# Side-chain swaps in a minibinder against ferrous iron transport protein A

Target, ferrous iron transport protein A from Desulfovibrionaceae: MSFRKTLRTVGAGENAFVVAVDAGWKARTRLESLGIIPGVEIDVLNNGGGPLIVSVGEGRIMVERGIAEKVLVA

Starting minibinder, 86 residues: SAQSAMLDLLFELAENFLEETKKRFGSSKRTYKLFSEQWSNLYLDVLKKFSEEDFKNYAERKEEMMKIAKKLMEKKLKEIEKELKQ

Backbone model:
Amino acid sequence: MSFRKTLRTVGAGENAFVVAVDAGWKARTRLESLGIIPGVEIDVLNNGGGPLIVSVGEGRIMVERGIAEKVLVA
Amino acid sequence: SAQSAMLDLLFELAENFLEETKKRFGSSKRTYKLFSEQWSNLYLDVLKKFSEEDFKNYAERKEEMMKIAKKLMEKKLKEIEKELKQ
Repeated sequence: MSFRKTLRTVGAGENAFVVAVDAGWKARTRLESLGIIPGVEIDVLNNGGGPLIVSVGEGRIMVERGIAEKVLVA
Repeated sequence: SAQSAMLDLLFELAENFLEETKKRFGSSKRTYKLFSEQWSNLYLDVLKKFSEEDFKNYAERKEEMMKIAKKLMEKKLKEIEKELKQ
């Protein structure tokens, strides 16, 4: 059984790609509207223990830690 | 559950795909971008290939299902190779 890495654990200055979103319909729909879908590259700009600030495509968005735990990355 | 099995397969496949990509083609920004784009395609291929019932039997069929998924992965690795040689 592989250890599942989430966006919450990706440090500032690092990047990751989205494997899948492990969330219910409502949270998944919101994440998808922000561009967080399988195959997307995410650059983490800030992760100091509060909400994450990430770059997705040309946009910068804030992702709460509880939501970041639902985004599986590699 | 079927959902949990699907996520296990997808996560293991993604790790293998990333490692194979780095091994064959290196870790450049271009290679990583191609990998990320091909993951979108591979993700959809896997979901099309396997039904909910397949995932309910994942504990018994893990090796078989992963072998099939890795064949799909190989096609994506060849697409990355093709793009890098342009």

The site comprised target strand residues Phe17, Val18, Val19, Ala20, Gly39, Leu72 and Ala74, loop residues Phe3, Arg4, Asp22 and Pro38, and helical Arg28. The binder faced it with helices 1 and 2.

Nothing was measured experimentally: all structures and binding effects were computational predictions. Each variant was made from the best design so far and compared with it.

## The Phe17–Val19 strand and the Phe3 loop

E15V+Y32M was expected to enhance affinity greatly, and both swaps were carried forward. On binder helix 1, neither Glu15 nor Val15 touched the target steadily. On helix 2, Tyr32 had lain against target Phe17 and Glu41 and hydrogen-bonded to the Phe17 backbone, whereas Met32 made no lasting contact in this model. Binder Phe11 also lost target Val19. These losses did not explain the gain.

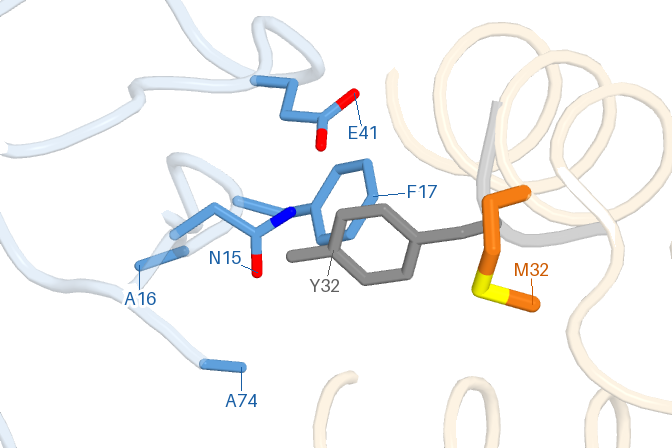
Y32M near target Phe17 and Glu41, with the old side chain gray, the new one orange and target residues blue. Each close-up shows one of several predicted models, with close polar atoms joined by dashes; the description keeps to bonds found in a majority of the models.

A14Y+W39L was far inferior by the score and was dropped. Binder Ala14 on helix 1 had touched target Val19. Trp39 on helix 2 had covered target Val19, Pro38 and Gly39 and hydrogen-bonded to the Val19 backbone. The variant could not be placed reliably on the target, so crowding at 14 and lost surface at 39 were only possible causes.

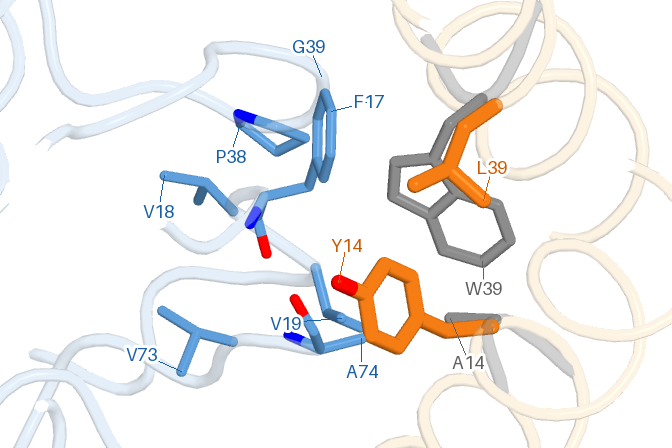
A14Y+W39L laid onto the earlier design's pose, near target Phe17, Val19, Pro38 and Gly39.

F11A was superior by the score and became the best design so far. Phe11 on helix 1 had contacted target Phe3, Arg4 and Lys5. Alanine kept Phe3 and Arg4, while binder Glu12 and Val15 gained contact with Phe3. Removing the ring may have let the helix settle against this loop.

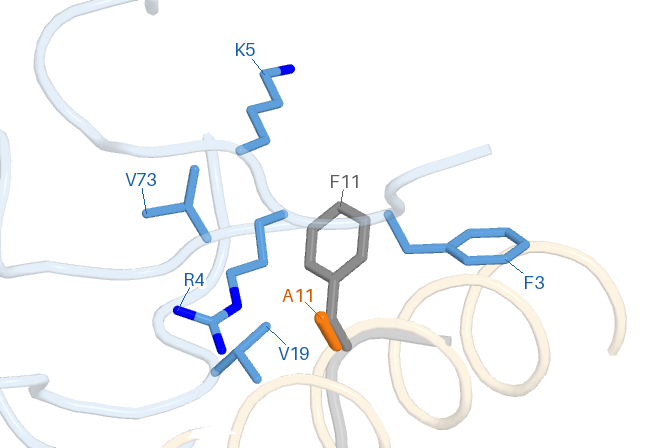
F11A beside target Phe3, Arg4 and Lys5.

A11K+M32Y was expected to reduce affinity sharply and was not kept. Binder Ala11 had rested on target Phe3 and Arg4, and Met32 had by now reached target Phe17. No dependable pose emerged for the variant. A long, positive lysine could be unwelcome near target Arg4 and Lys5, but its effect was not separated from that of the tyrosine.

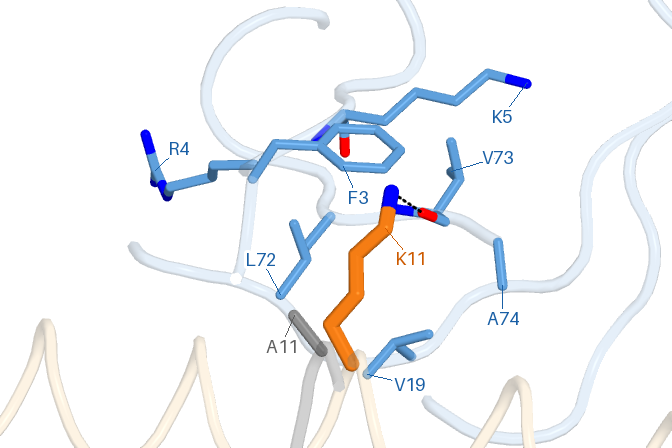
A11K near target Phe3, Arg4, Lys5 and Val73.

## Helix 1 against Arg4 and Ala74

The single swap D8Q was far inferior by the score, so Asp8 stayed. This binder residue had formed a salt bridge with target Arg4, whereas neutral glutamine found no steady partner. Binder Ser4 also lost its hydrogen bonds to Arg4, and Leu7 its packing there, suggesting that the salt bridge held the arginine in place for its neighbors.

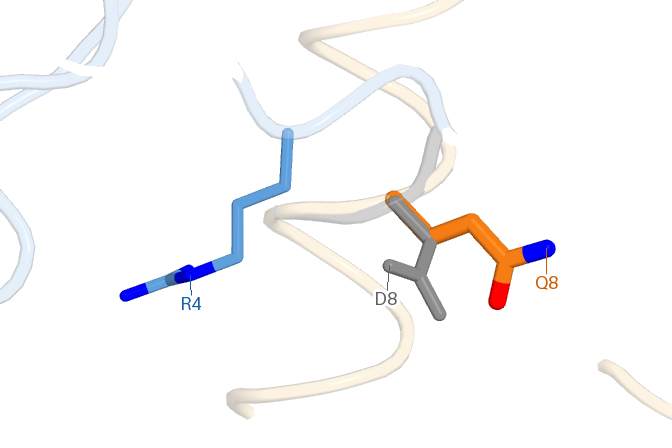
D8Q beside target Arg4.

With L18F, affinity was expected to be much reduced, and leucine was retained. Binder Leu18 had touched target Ala74, but phenylalanine met target Phe17 instead. The broad, rigid ring probably fitted this spot less well than an aliphatic chain.

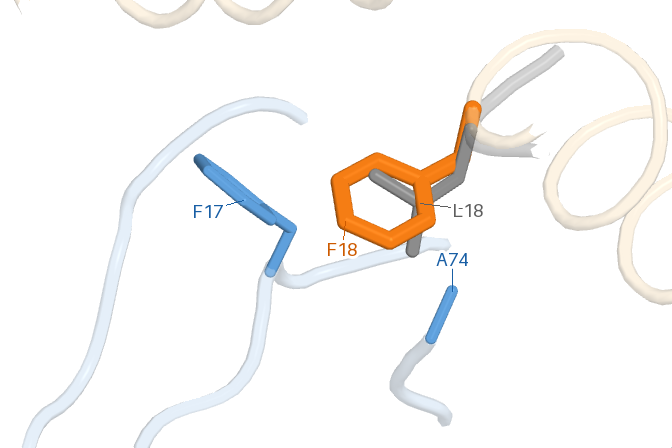
L18F with target Phe17 and Ala74.

L7N+A11W came out far inferior by the score and was set aside. Binder Asn7 kept leucine's contacts with target Arg4, Asp22 and Leu72 and added a hydrogen bond to Asp22. Trp11 kept alanine's contacts, reached target Lys5 and hydrogen-bonded to the target Val73 backbone. However, binder Ser4 lost its bonds to Arg4, and Glu12 left target Phe3. The new bonds may have come at the cost of the fit along the loop.

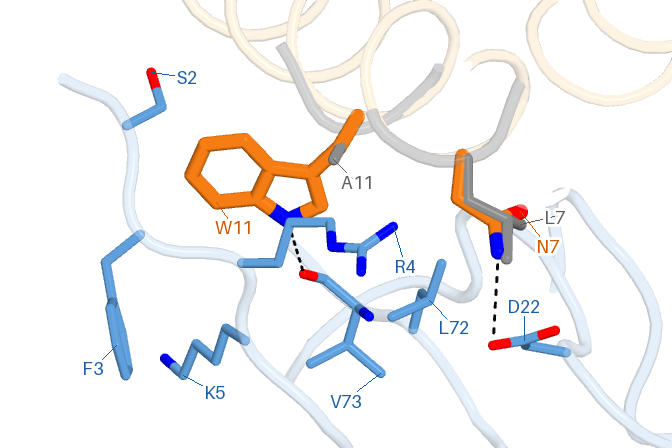
L7N+A11W among target Phe3, Arg4, Lys5, Asp22, Leu72 and Val73.

## The Pro38 and Arg4 loops

S40Y was expected to enhance affinity and was carried forward. Ser40 on helix 2 had hydrogen-bonded to the backbone of target Pro38, and tyrosine packed against that proline instead. Aromatic faces pair well with proline rings, which plausibly outweighed a small polar contact that competes with water.

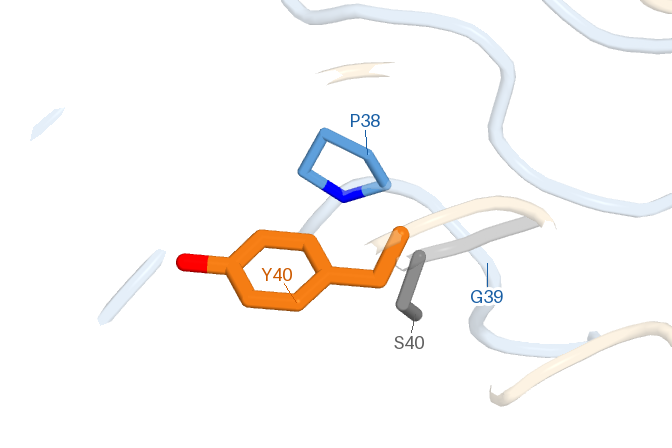
S40Y beside target Pro38 and Gly39.

D8E was far inferior by the score and was discarded. Although the charge was unchanged, binder Glu8 lost the salt bridge to target Arg4 and only grazed target Met1. Arg4 also lost a hydrogen bond from binder Ser4 and packing from Leu7 and Ala11. Together with D8Q, this suggested that the position needed aspartate's short reach as well as its charge.

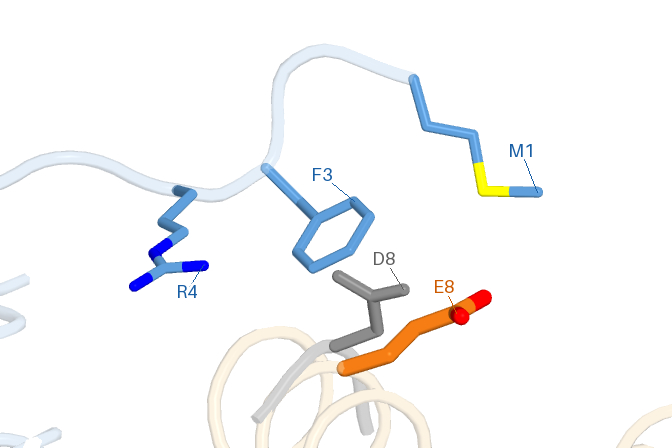
D8E with target Met1, Phe3 and Arg4.

## Helix 2 over Phe17 and Gly39

A large reduction in affinity was expected from S36D, which was not adopted. Binder Ser36 had touched target Phe17 and hydrogen-bonded to the Gly39 backbone. Aspartate kept Phe17 but lost that bond and sat close to target Glu41, making repulsion between the acids a likely cause. Binder Trp39 traded target Gly39 for Phe17, while Leu18 lost target Ala74 and Met32 lost Phe17.

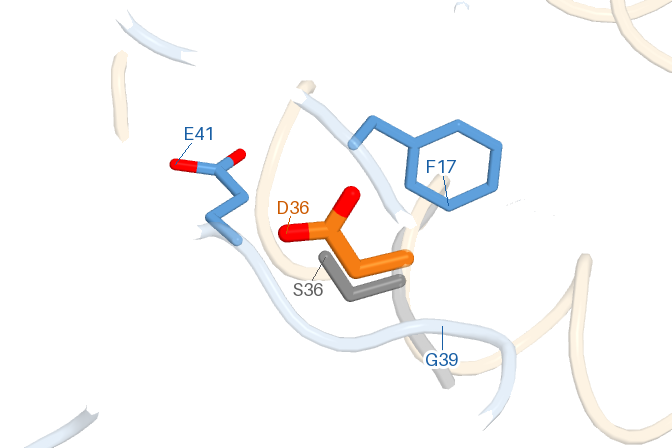
S36D near target Phe17, Gly39 and Glu41.

F35L left the score essentially unchanged, and Phe35 stayed. Either binder side chain lay against target Phe17. In the variant, binder Leu18 and Trp39 also reached that ring as Met32 withdrew. Hydrophobic contact at 35 seemed sufficient, whether aromatic or not.

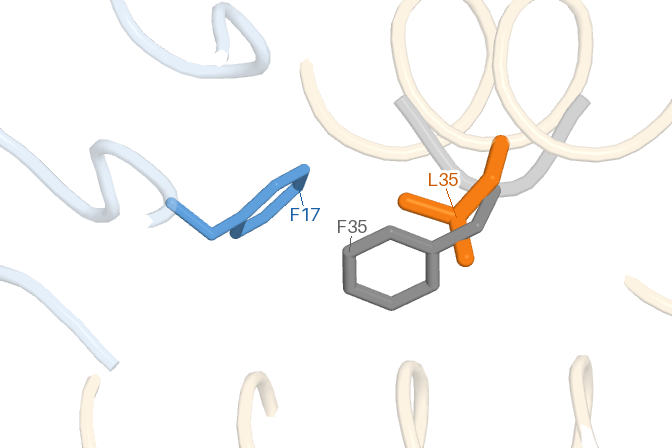
F35L beside target Phe17.

S36G+L47K was superior by the score, and the pair entered the best design so far. Glycine gave up serine's hydrogen bond and only brushed target Phe17 and Gly39. Farther along helix 2, Leu47 had made no steady contact, while Lys47 came near the likewise positive target Arg28. The contacts did not account for the improvement, and neither swap could be credited alone.

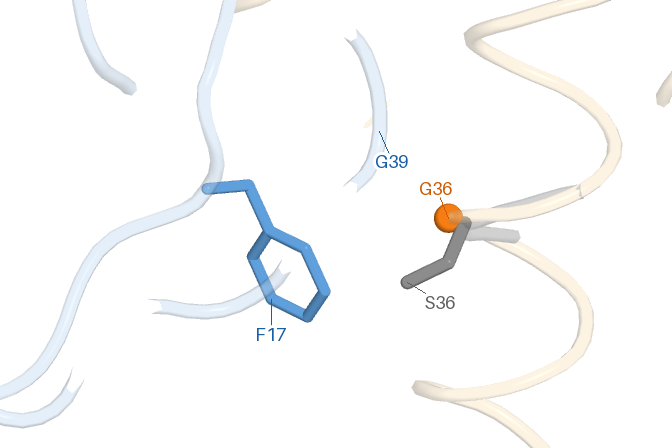
S36G with target Phe17 and Gly39.

## The surface around Val19 and Pro38

W39F was expected to leave affinity about the same, so tryptophan remained. Binder Phe39 still covered target Val19, Pro38 and Gly39, and Leu18 gained target Phe17. Phenylalanine lacks the donor for tryptophan's hydrogen bond to the Val19 backbone, so aromatic packing appeared to matter more than that bond.

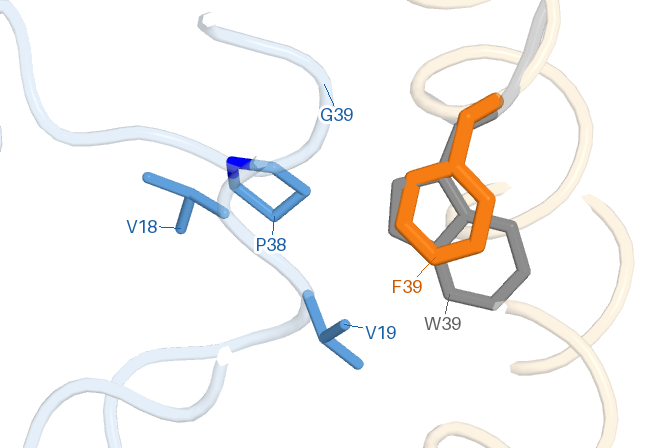
W39F among target Val18, Val19, Pro38 and Gly39.

By the score, L18M+W39Y was roughly level with the best design so far, and it was not carried forward. Binder Tyr39 reproduced tryptophan's packing and its bond to the target Val19 backbone. Flexible Met18 kept leucine's contact with target Ala74 and added Phe17. Binder Lys47 no longer lay near target Arg28. The result was consistent with position 39 accepting different aromatic rings.

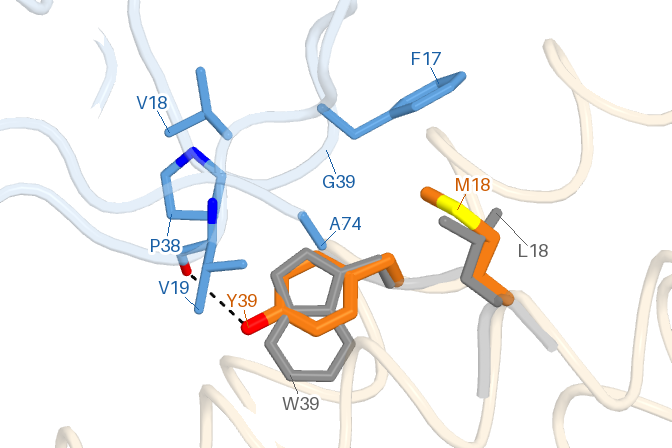
L18M+W39Y near target Phe17, Val19, Pro38 and Ala74.

Y43F made no appreciable difference to predicted affinity, and Tyr43 was kept. At this helix 2 position, either ring rested on target Ala20 and Pro38, so the hydroxyl seemed dispensable. Binder Lys47 again moved away from target Arg28.

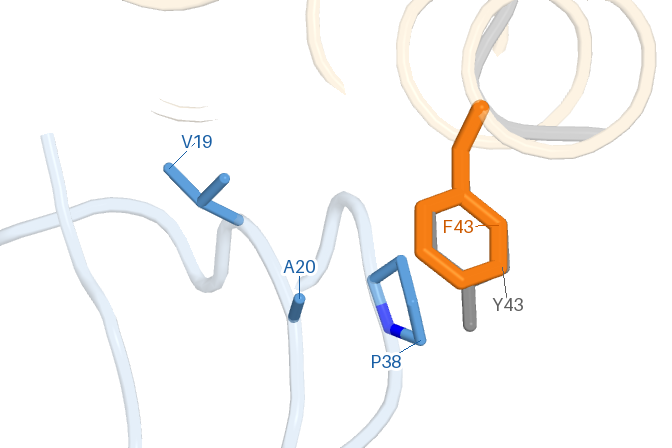
Y43F beside target Val19, Ala20 and Pro38.

A14Y+Y40Q was expected to reduce affinity greatly and was rejected. Where binder Ala14 had touched only target Val19, tyrosine also reached Phe17 and Ala74. Gln40 replaced ring packing on target Pro38 with glancing contact at Ile37 and Pro38. Binder Gln3 gained target Asp22 and Trp39 gained Phe17, but binder Ser4, Ala11 and Glu12 lost contacts with the target's Phe3–Arg4 loop. Bulk at 14 may have disturbed helix 1, though the lost ring at 40 could also have been responsible.

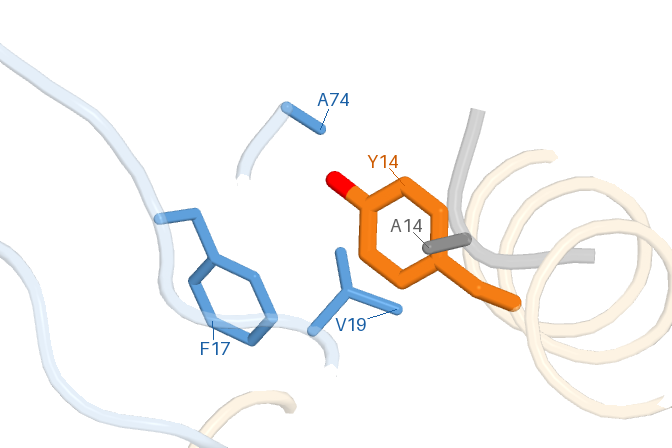
A14Y with target Phe17, Val19 and Ala74.

L18F+W39V was far inferior by the score and was not kept. The binder shifted on the target. Its Phe18 retained target Ala74 and added Phe17 and Val19, while Val39 held only target Pro38, losing tryptophan's other packing and its hydrogen bond. Binder Ser4 and Leu7 lost their hold on target Arg4. L18F had already fared poorly alone, so the share due to valine was uncertain.

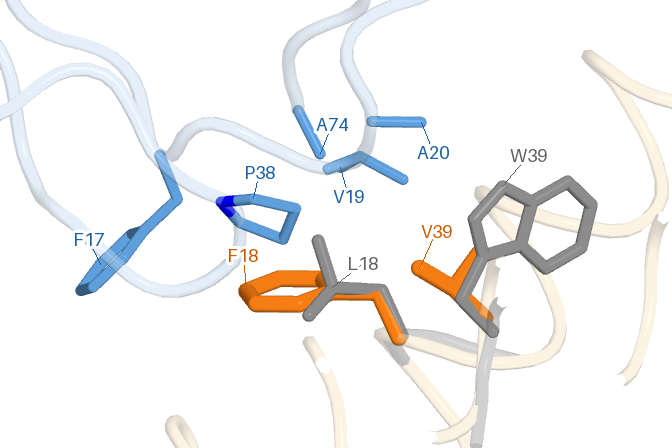
L18F+W39V, with the old binder laid onto the new pose, near target Phe17, Val19, Pro38 and Ala74.

## The whole interface

The best design overall carried F11A+E15V+Y32M+S36G+S40Y+L47K. It was far superior to the start by the score, and its interface was predicted with confidence.

Final sequence: SAQSAMLDLLAELAVNFLEETKKRFGSSKRTMKLFGEQWYNLYLDVKKKFSEEDFKNYAERKEEMMKIAKKLMEKKLKEIEKELKQ

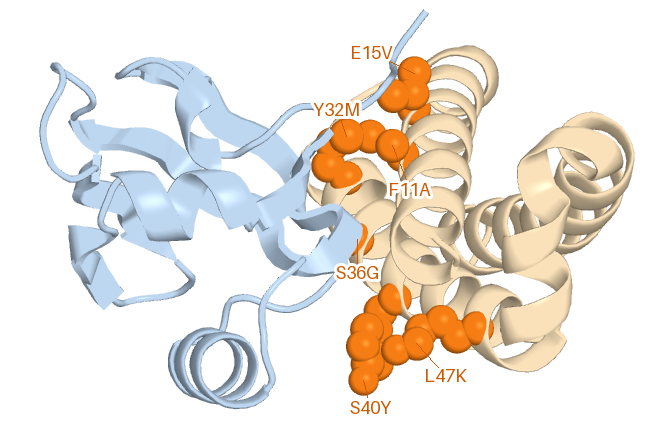
The final complex, with the target pale blue, the binder pale orange and side chains that differ from the start as orange spheres.

On binder helix 1, the predictions favored aspartate at 8, paired with target Arg4 and supported by binder Ser4 and Leu7. They preferred alanine at 11 against the target's Phe3 loop. Alanine at 14 over target Val19 and an aliphatic chain at 18 against target Ala74 completed this face, with methionine tolerated at 18 in a paired swap.

On helix 2, they favored aromatic rings at 39, 40 and 43 around target Val19, Ala20 and Pro38, a hydrophobic residue at 35 on target Phe17, and a small, uncharged residue at 36. Binder Val15, Met32, Gly36 and Lys47 arrived in pairs, so their individual value remained unresolved.

The predictions disfavored glutamine or glutamate at binder position 8, phenylalanine at 18, and aspartate at 36 beside target Glu41. Paired swaps also argued, less directly, against bulky residues at 11 or 14 and smaller aliphatic ones at 39.